Biochemist: The target is a DinB superfamily protein from Bacteroidota: MENSIKGLLELLQELYVGTNTNESWVIDAKPGHGFTAAIDTINAEQASIPIVKGGSTIAAHTEHLRWSLLFAMEFYKGNRPSSDWKESWKIRQVTEEEWTKLREDLLEAYLMVRDAIEKIQDWSHEYLWKGTLALLPHAAYHLGAVKQMMLVIKEH

The starting design is an 87-residue minibinder: SLQLSPGMTSEERQRALMDASMEILVSRLKKKGASPFEIAAMYAGLLPMSEKQLRALLAALEATTDEDFDDVEAIFDFVKEVAKANQ

Predicted complex (target, then binder):
Amino acid sequence: MENSIKGLLELLQELYVGTNTNESWVIDAKPGHGFTAAIDTINAEQASIPIVKGGSTIAAHTEHLRWSLLFAMEFYKGNRPSSDWKESWKIRQVTEEEWTKLREDLLEAYLMVRDAIEKIQDWSHEYLWKGTLALLPHAAYHLGAVKQMMLVIKEH
Amino acid sequence: SLQLSPGMTSEERQRALMDASMEILVSRLKKKGASPFEIAAMYAGLLPMSEKQLRALLAALEATTDEDFDDVEAIFDFVKEVAKANQ
């Protein structure tokens, strides 16, 4: 179990903030490939552009991740988690001030979740383990989507 | 009901109390339509509880029925109130 949690935390770090080594498992090892570094390369206008008619925006995916990490924090505190999942998608467009705060809040939420996971020593319950393990594919899914959206937006 | 052996360590007793409490809580939560996330959050909430709190919780749960709780939130509130009263 200790190697499983260490590996989970290392992969979660890779997805959210990247790695400062040449060693990576999911993304390119180069600087700028973690979620927070990637979104720092675009401004609020770019983050607010839907790449297809009626589609989502980079700002929406960023808010969804931020919201989902805070959902996980309520879970680790033993609080009843929200059932209002649609609330996580409430943002589609941001001003530059809102975009700066959203990016800061995302990083803060990731750090809170990392710290919460590090403090837990008993991972024997299946739902606790599976819920935590799900953080990896969830982050990777949205990182992949956002990286593709960024390619489209930067071609314009 | 739960039987604790005289040779158990503190950790073994705490695990046994937590498992017994969770057996009742999971049954109650599922009957109220709780999601897997709500069940996992309940488990996480019991992890920091002391043996004293867990003994009180199990006793309190055994004295209740499904009809004592209106919904999932009521079950969470009950557990928190028992923990608070026994700290």

Where do they meet?

Structural biologist: The binder's helix 2 lies against an aromatic patch that includes target Phe71, Phe75 and Tyr127. Helices 2 and 4 meet the target loop carrying Asn79 and Arg80, while helix 1 reaches Asp122 and Ser124 in another target loop. Every structure and binding verdict here comes from computation, not measurement.

Biochemist: Rank F76Y against the start, our first template. Which binds more strongly?

Structural biologist: Neither; they look equivalent in the prediction. Binder Phe76, on helix 4, rests against target Asn79 and Arg80. Tyrosine keeps only the Arg80 contact, and other contacts come and go across the interface. The template keeps phenylalanine.

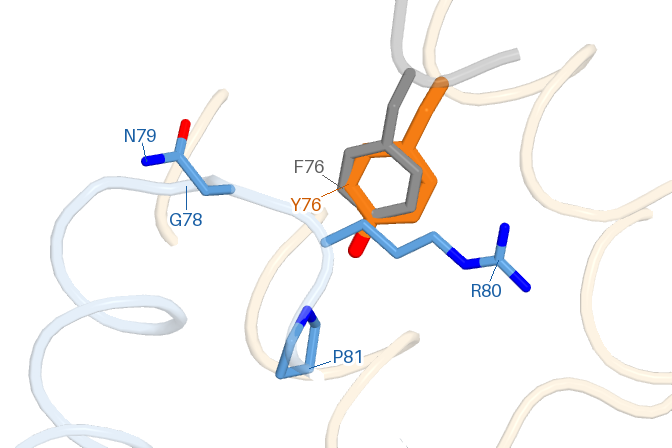
F76Y beside target Asn79 and Arg80, with the old side chain gray, the new one orange and target residues blue. In every panel, a dashed line is a polar contact in that particular model; some don't hold up in repeat predictions, and the text doesn't count them.

Biochemist: Is E38K expected to increase affinity?

Structural biologist: No, a large decrease is expected. Binder Glu38, on helix 2, lies against target Arg80 and Pro81 and forms a salt bridge with the arginine. The mutant cannot be placed reliably, plausibly because lysine turns that attraction into repulsion.

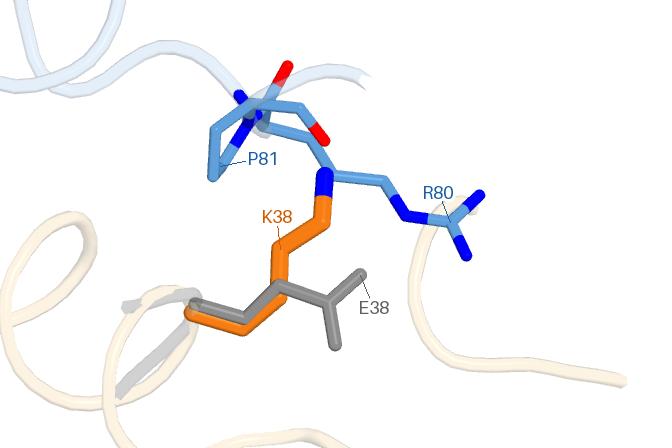
E38K overlaid on the template's pose, with target Arg80 and Pro81.

Biochemist: True or false: F76L weakens binding.

Structural biologist: True, predicted binding becomes far weaker. With leucine replacing the ring against target Asn79 and Arg80, no dependable binding arrangement emerges. A branched side chain may be a poor substitute for a flat face against arginine.

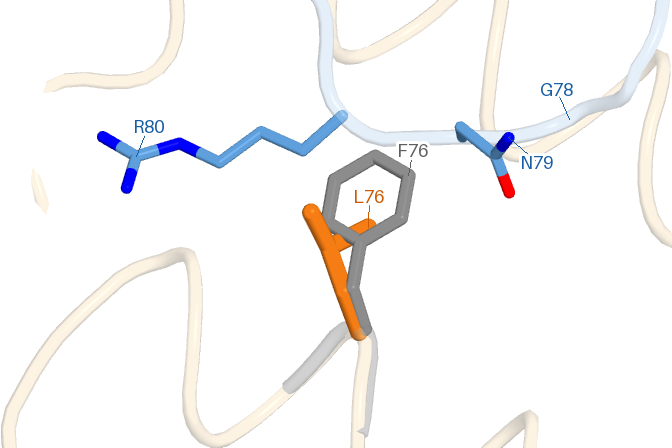
F76L overlaid on the template's pose, with target Gly78, Asn79 and Arg80.

Biochemist: Will R15K let the binder engage the target more strongly?

Structural biologist: Yes, much more strongly in the model. Binder Arg15, on helix 1, makes a salt bridge to target Asp122 and a hydrogen bond to Ser124. Lysine keeps both and also packs against Asp122, while binder Met22 gains contact with target His125. The smaller charged group may fit this loop better. This mutant becomes the template.

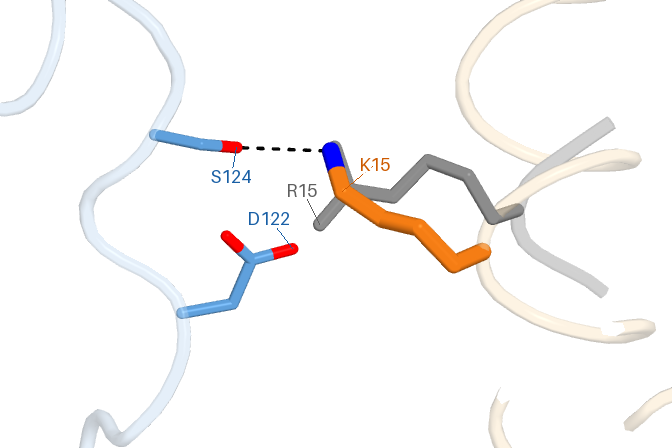
R15K with target Asp122 and Ser124.

Biochemist: Evaluate the effect of F76D on affinity.

Structural biologist: Predicted affinity falls sharply. Aspartate still touches target Arg80, but other contacts go, including binder Tyr43's hydrogen bond to target Ser124. An opposite charge apparently cannot replace the ring's broad surface.

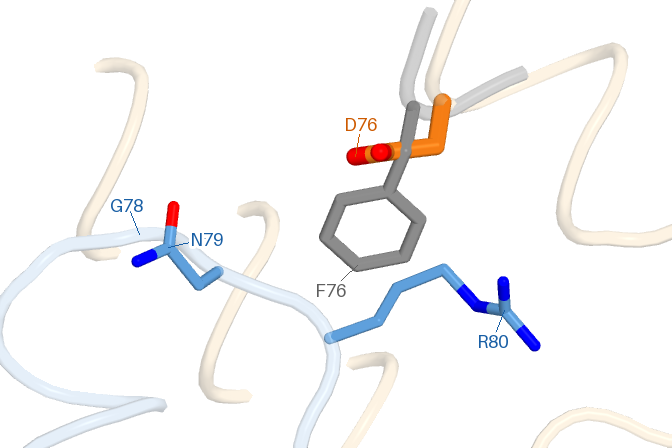
F76D with target Gly78, Asn79 and Arg80.

Biochemist: Which binds more strongly, A44I or the template?

Structural biologist: The template, by a wide predicted margin. Binder Ala44, on helix 2, sits against target Tyr76. Isoleucine also reaches target Phe75, Gly78 and Leu128, but binder Leu47 loses target Ile120. The added contacts may reflect crowding.

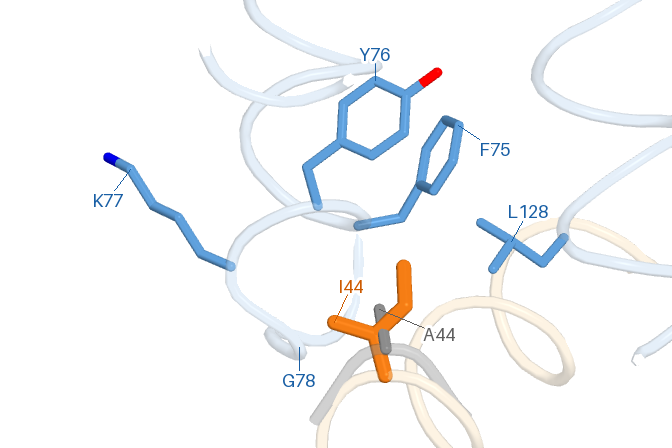
A44I among target Phe75, Tyr76, Gly78 and Leu128.

Biochemist: Should we expect F76M to raise affinity?

Structural biologist: No, a decrease is expected. Methionine maintains contact with target Arg80, but binder Glu73 loses its salt bridge to that arginine, and binder Tyr43 its hydrogen bond to target Ser124. A flexible chain may support the arginine less well than a ring.

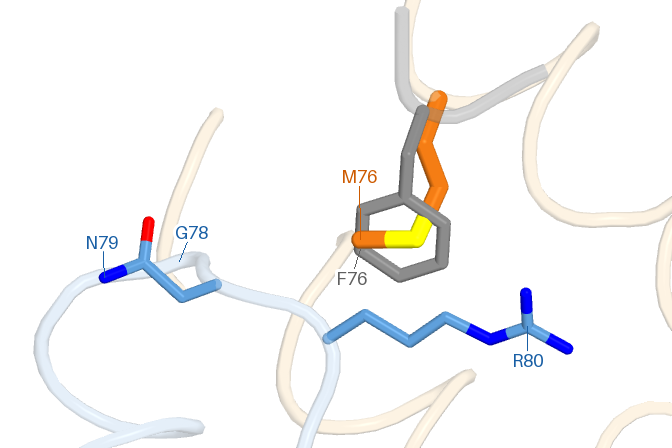
F76M with target Gly78, Asn79 and Arg80.

Biochemist: True or false: E73Q makes a weaker binder.

Structural biologist: True, it is predicted to be weaker. On helix 4, binder Glu73's salt bridge to target Arg80 gives way to a hydrogen bond and packing. Since glutamine is nearly the same size, the charge probably matters.

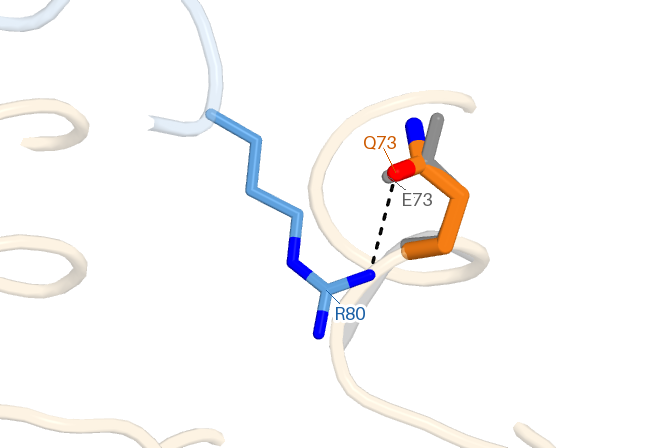
E73Q with target Arg80.

Biochemist: Will A40G strengthen the binder's hold?

Structural biologist: Yes, the predicted gain is large. Binder Ala40, on helix 2, presses against target Tyr127, whereas glycine only grazes target Phe75, Tyr127 and Leu128. Binder Ala41 now meets target Pro81, and binder Phe76 regains target Asn79. Glycine usually costs helix stability, but removing the methyl group may let this helix settle better. The template now carries R15K+A40G.

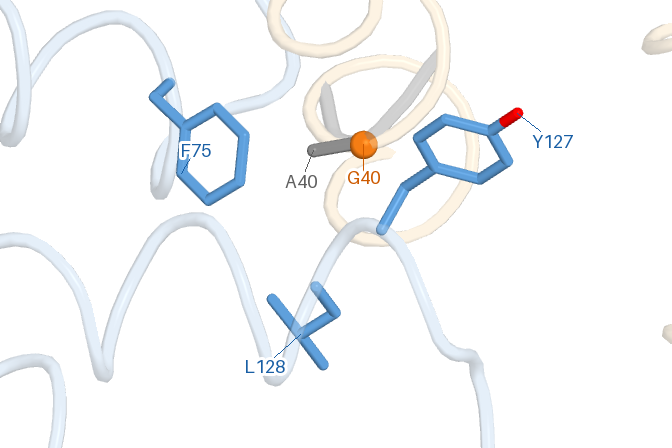
A40G with target Phe75, Tyr127 and Leu128.

Biochemist: What does L47K do to affinity?

Structural biologist: Computed affinity drops steeply. Binder Leu47, on helix 2, contacts target Ile120. Lysine trades that for a salt bridge with target Asp122, and helix 4 loses its contacts with target Asn79. The new charge pair seems not to repay those losses.

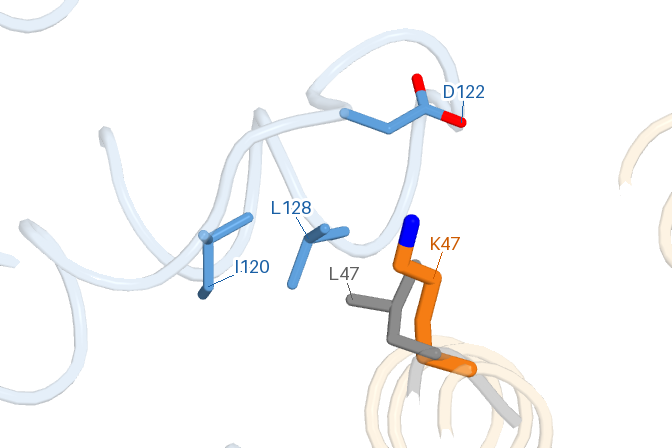
L47K with target Ile120, Asp122 and Leu128.

Biochemist: How does L47I rank against the template?

Structural biologist: Their predicted binding is about equal. Isoleucine only brushes target Ile120, Asp122 and Leu128, so hydrophobic character may matter more here than close packing on Ile120. Leucine stays.

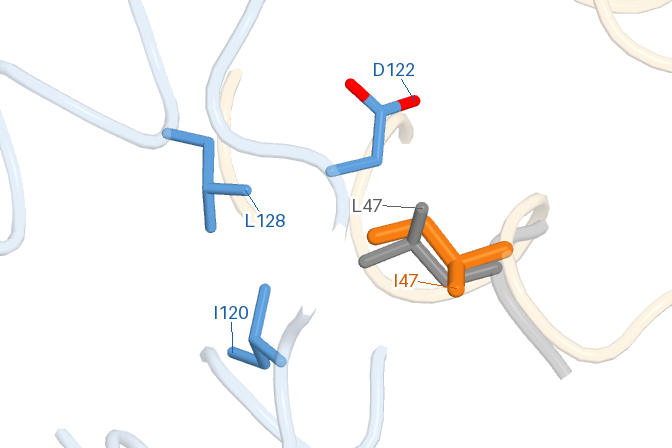
L47I with target Ile120, Asp122 and Leu128.

Biochemist: Is V26E expected to increase affinity?

Structural biologist: Yes, an increase is expected. Binder Val26, on helix 1, hardly reaches target His125, while the longer glutamate hydrogen-bonds to it, a likely source of the gain. Binder Tyr43 also adds packing with target Asp122, and binder Lys80 with target Asn79. The swap joins the template.

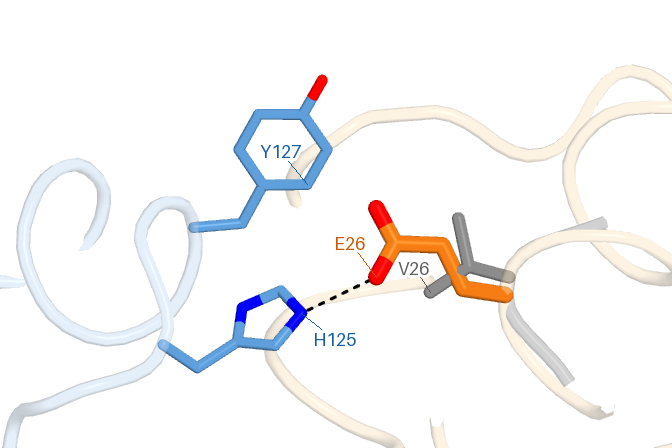
V26E with target His125 and Tyr127.

Biochemist: True or false: A44E weakens binding.

Structural biologist: True, and greatly so in the prediction. Glutamate extends beyond target Tyr76 to Phe75 and Leu128, and binder Leu47 again loses target Ile120. A hydrophobic and a charged replacement fare alike, suggesting that size is the problem.

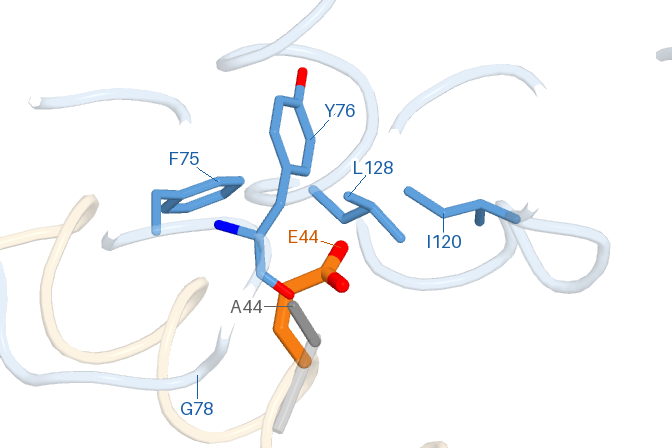
A44E among target Phe75, Tyr76, Ile120 and Leu128.

Biochemist: Will P48N make the binder engage more strongly?

Structural biologist: No, about as strongly in the model. Binder Pro48, in a loop, has no consistent target contact. Asparagine hydrogen-bonds to the backbone of target Tyr76, but binder Leu47 loses target Ile120 and binder Lys80 loses target Asn79, perhaps cancelling the benefit. Proline stays.

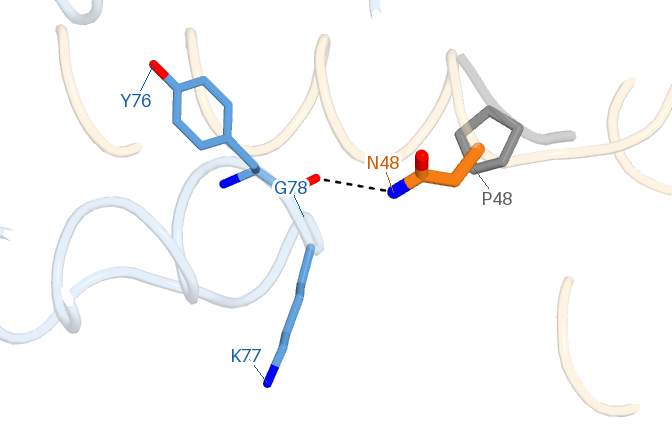
P48N with target Tyr76, Lys77 and Gly78.

Biochemist: Evaluate the effect of M22Q.

Structural biologist: There is no discernible effect on predicted affinity. Binder Met22, on helix 1, only skims target His125 in this template. Glutamine packs and hydrogen-bonds there, while binder Lys80 loses packing with target Asn79. The swap is not kept.

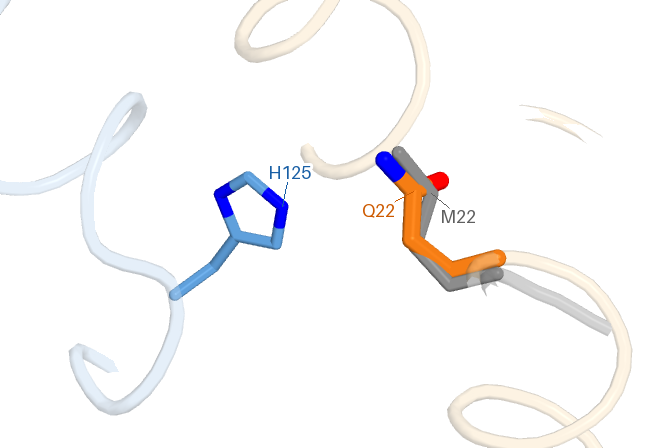
M22Q with target His125.

Biochemist: Rank Y43N against the template.

Structural biologist: They are predicted to bind about equally. Binder Tyr43, on helix 2, hydrogen-bonds to target Asp122 and Ser124 and lies against Asp122, His125 and Leu128. Asparagine retains only His125, and binder Asp19 comes close to the like-charged target Asp122. The contacts don't explain why this costs so little. Tyrosine stays.

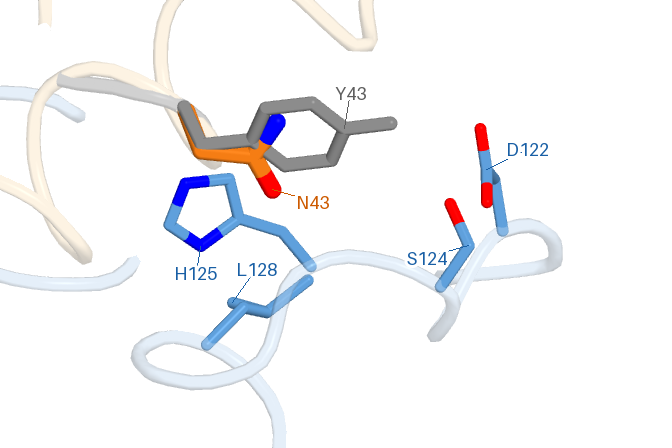
Y43N with target Asp122, Ser124, His125 and Leu128.

Biochemist: Is M22K expected to improve affinity?

Structural biologist: No, a decrease is expected. Lysine makes firmer contact with target His125 than methionine does, but binder Lys15 loses its salt bridge to target Asp122 and its hydrogen bond to Ser124. A second positive charge nearby may unsettle it.

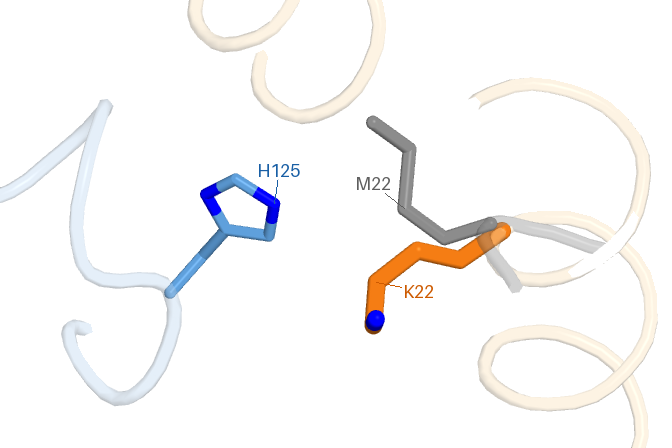
M22K with target His125.

Biochemist: Which design ranks best overall?

Structural biologist: R15K+V26E+A40G, which has a confidently modelled interface and is predicted to bind far better than the start: SLQLSPGMTSEERQKALMDASMEILESRLKKKGASPFEIGAMYAGLLPMSEKQLRALLAALEATTDEDFDDVEAIFDFVKEVAKANQ

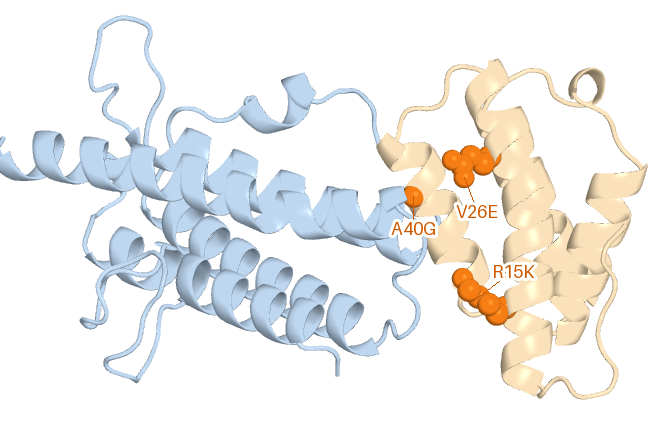
The final complex, with the target pale blue, the binder pale orange and the swaps R15K+V26E+A40G as orange spheres.

Biochemist: So what does this target want from a binder?

Structural biologist: The predictions favor small residues where helix 2 crosses the aromatic patch: glycine at binder position 40 and alanine at 44, with leucine or isoleucine at 47. Around target Arg80, they favor glutamates at binder positions 38 and 73 and an aromatic ring at 76. On helix 1, they favor Lys15 facing target Asp122 and Ser124, and Glu26 reaching target His125.

Glutamine at binder position 22 and asparagine at 43 or 48 are each tolerated, so hydrogen bonds alone are a poor guide. The predictions argue against added bulk at 44, lysine at 22, 38 or 47, neutralizing 73, and giving up the ring at 76.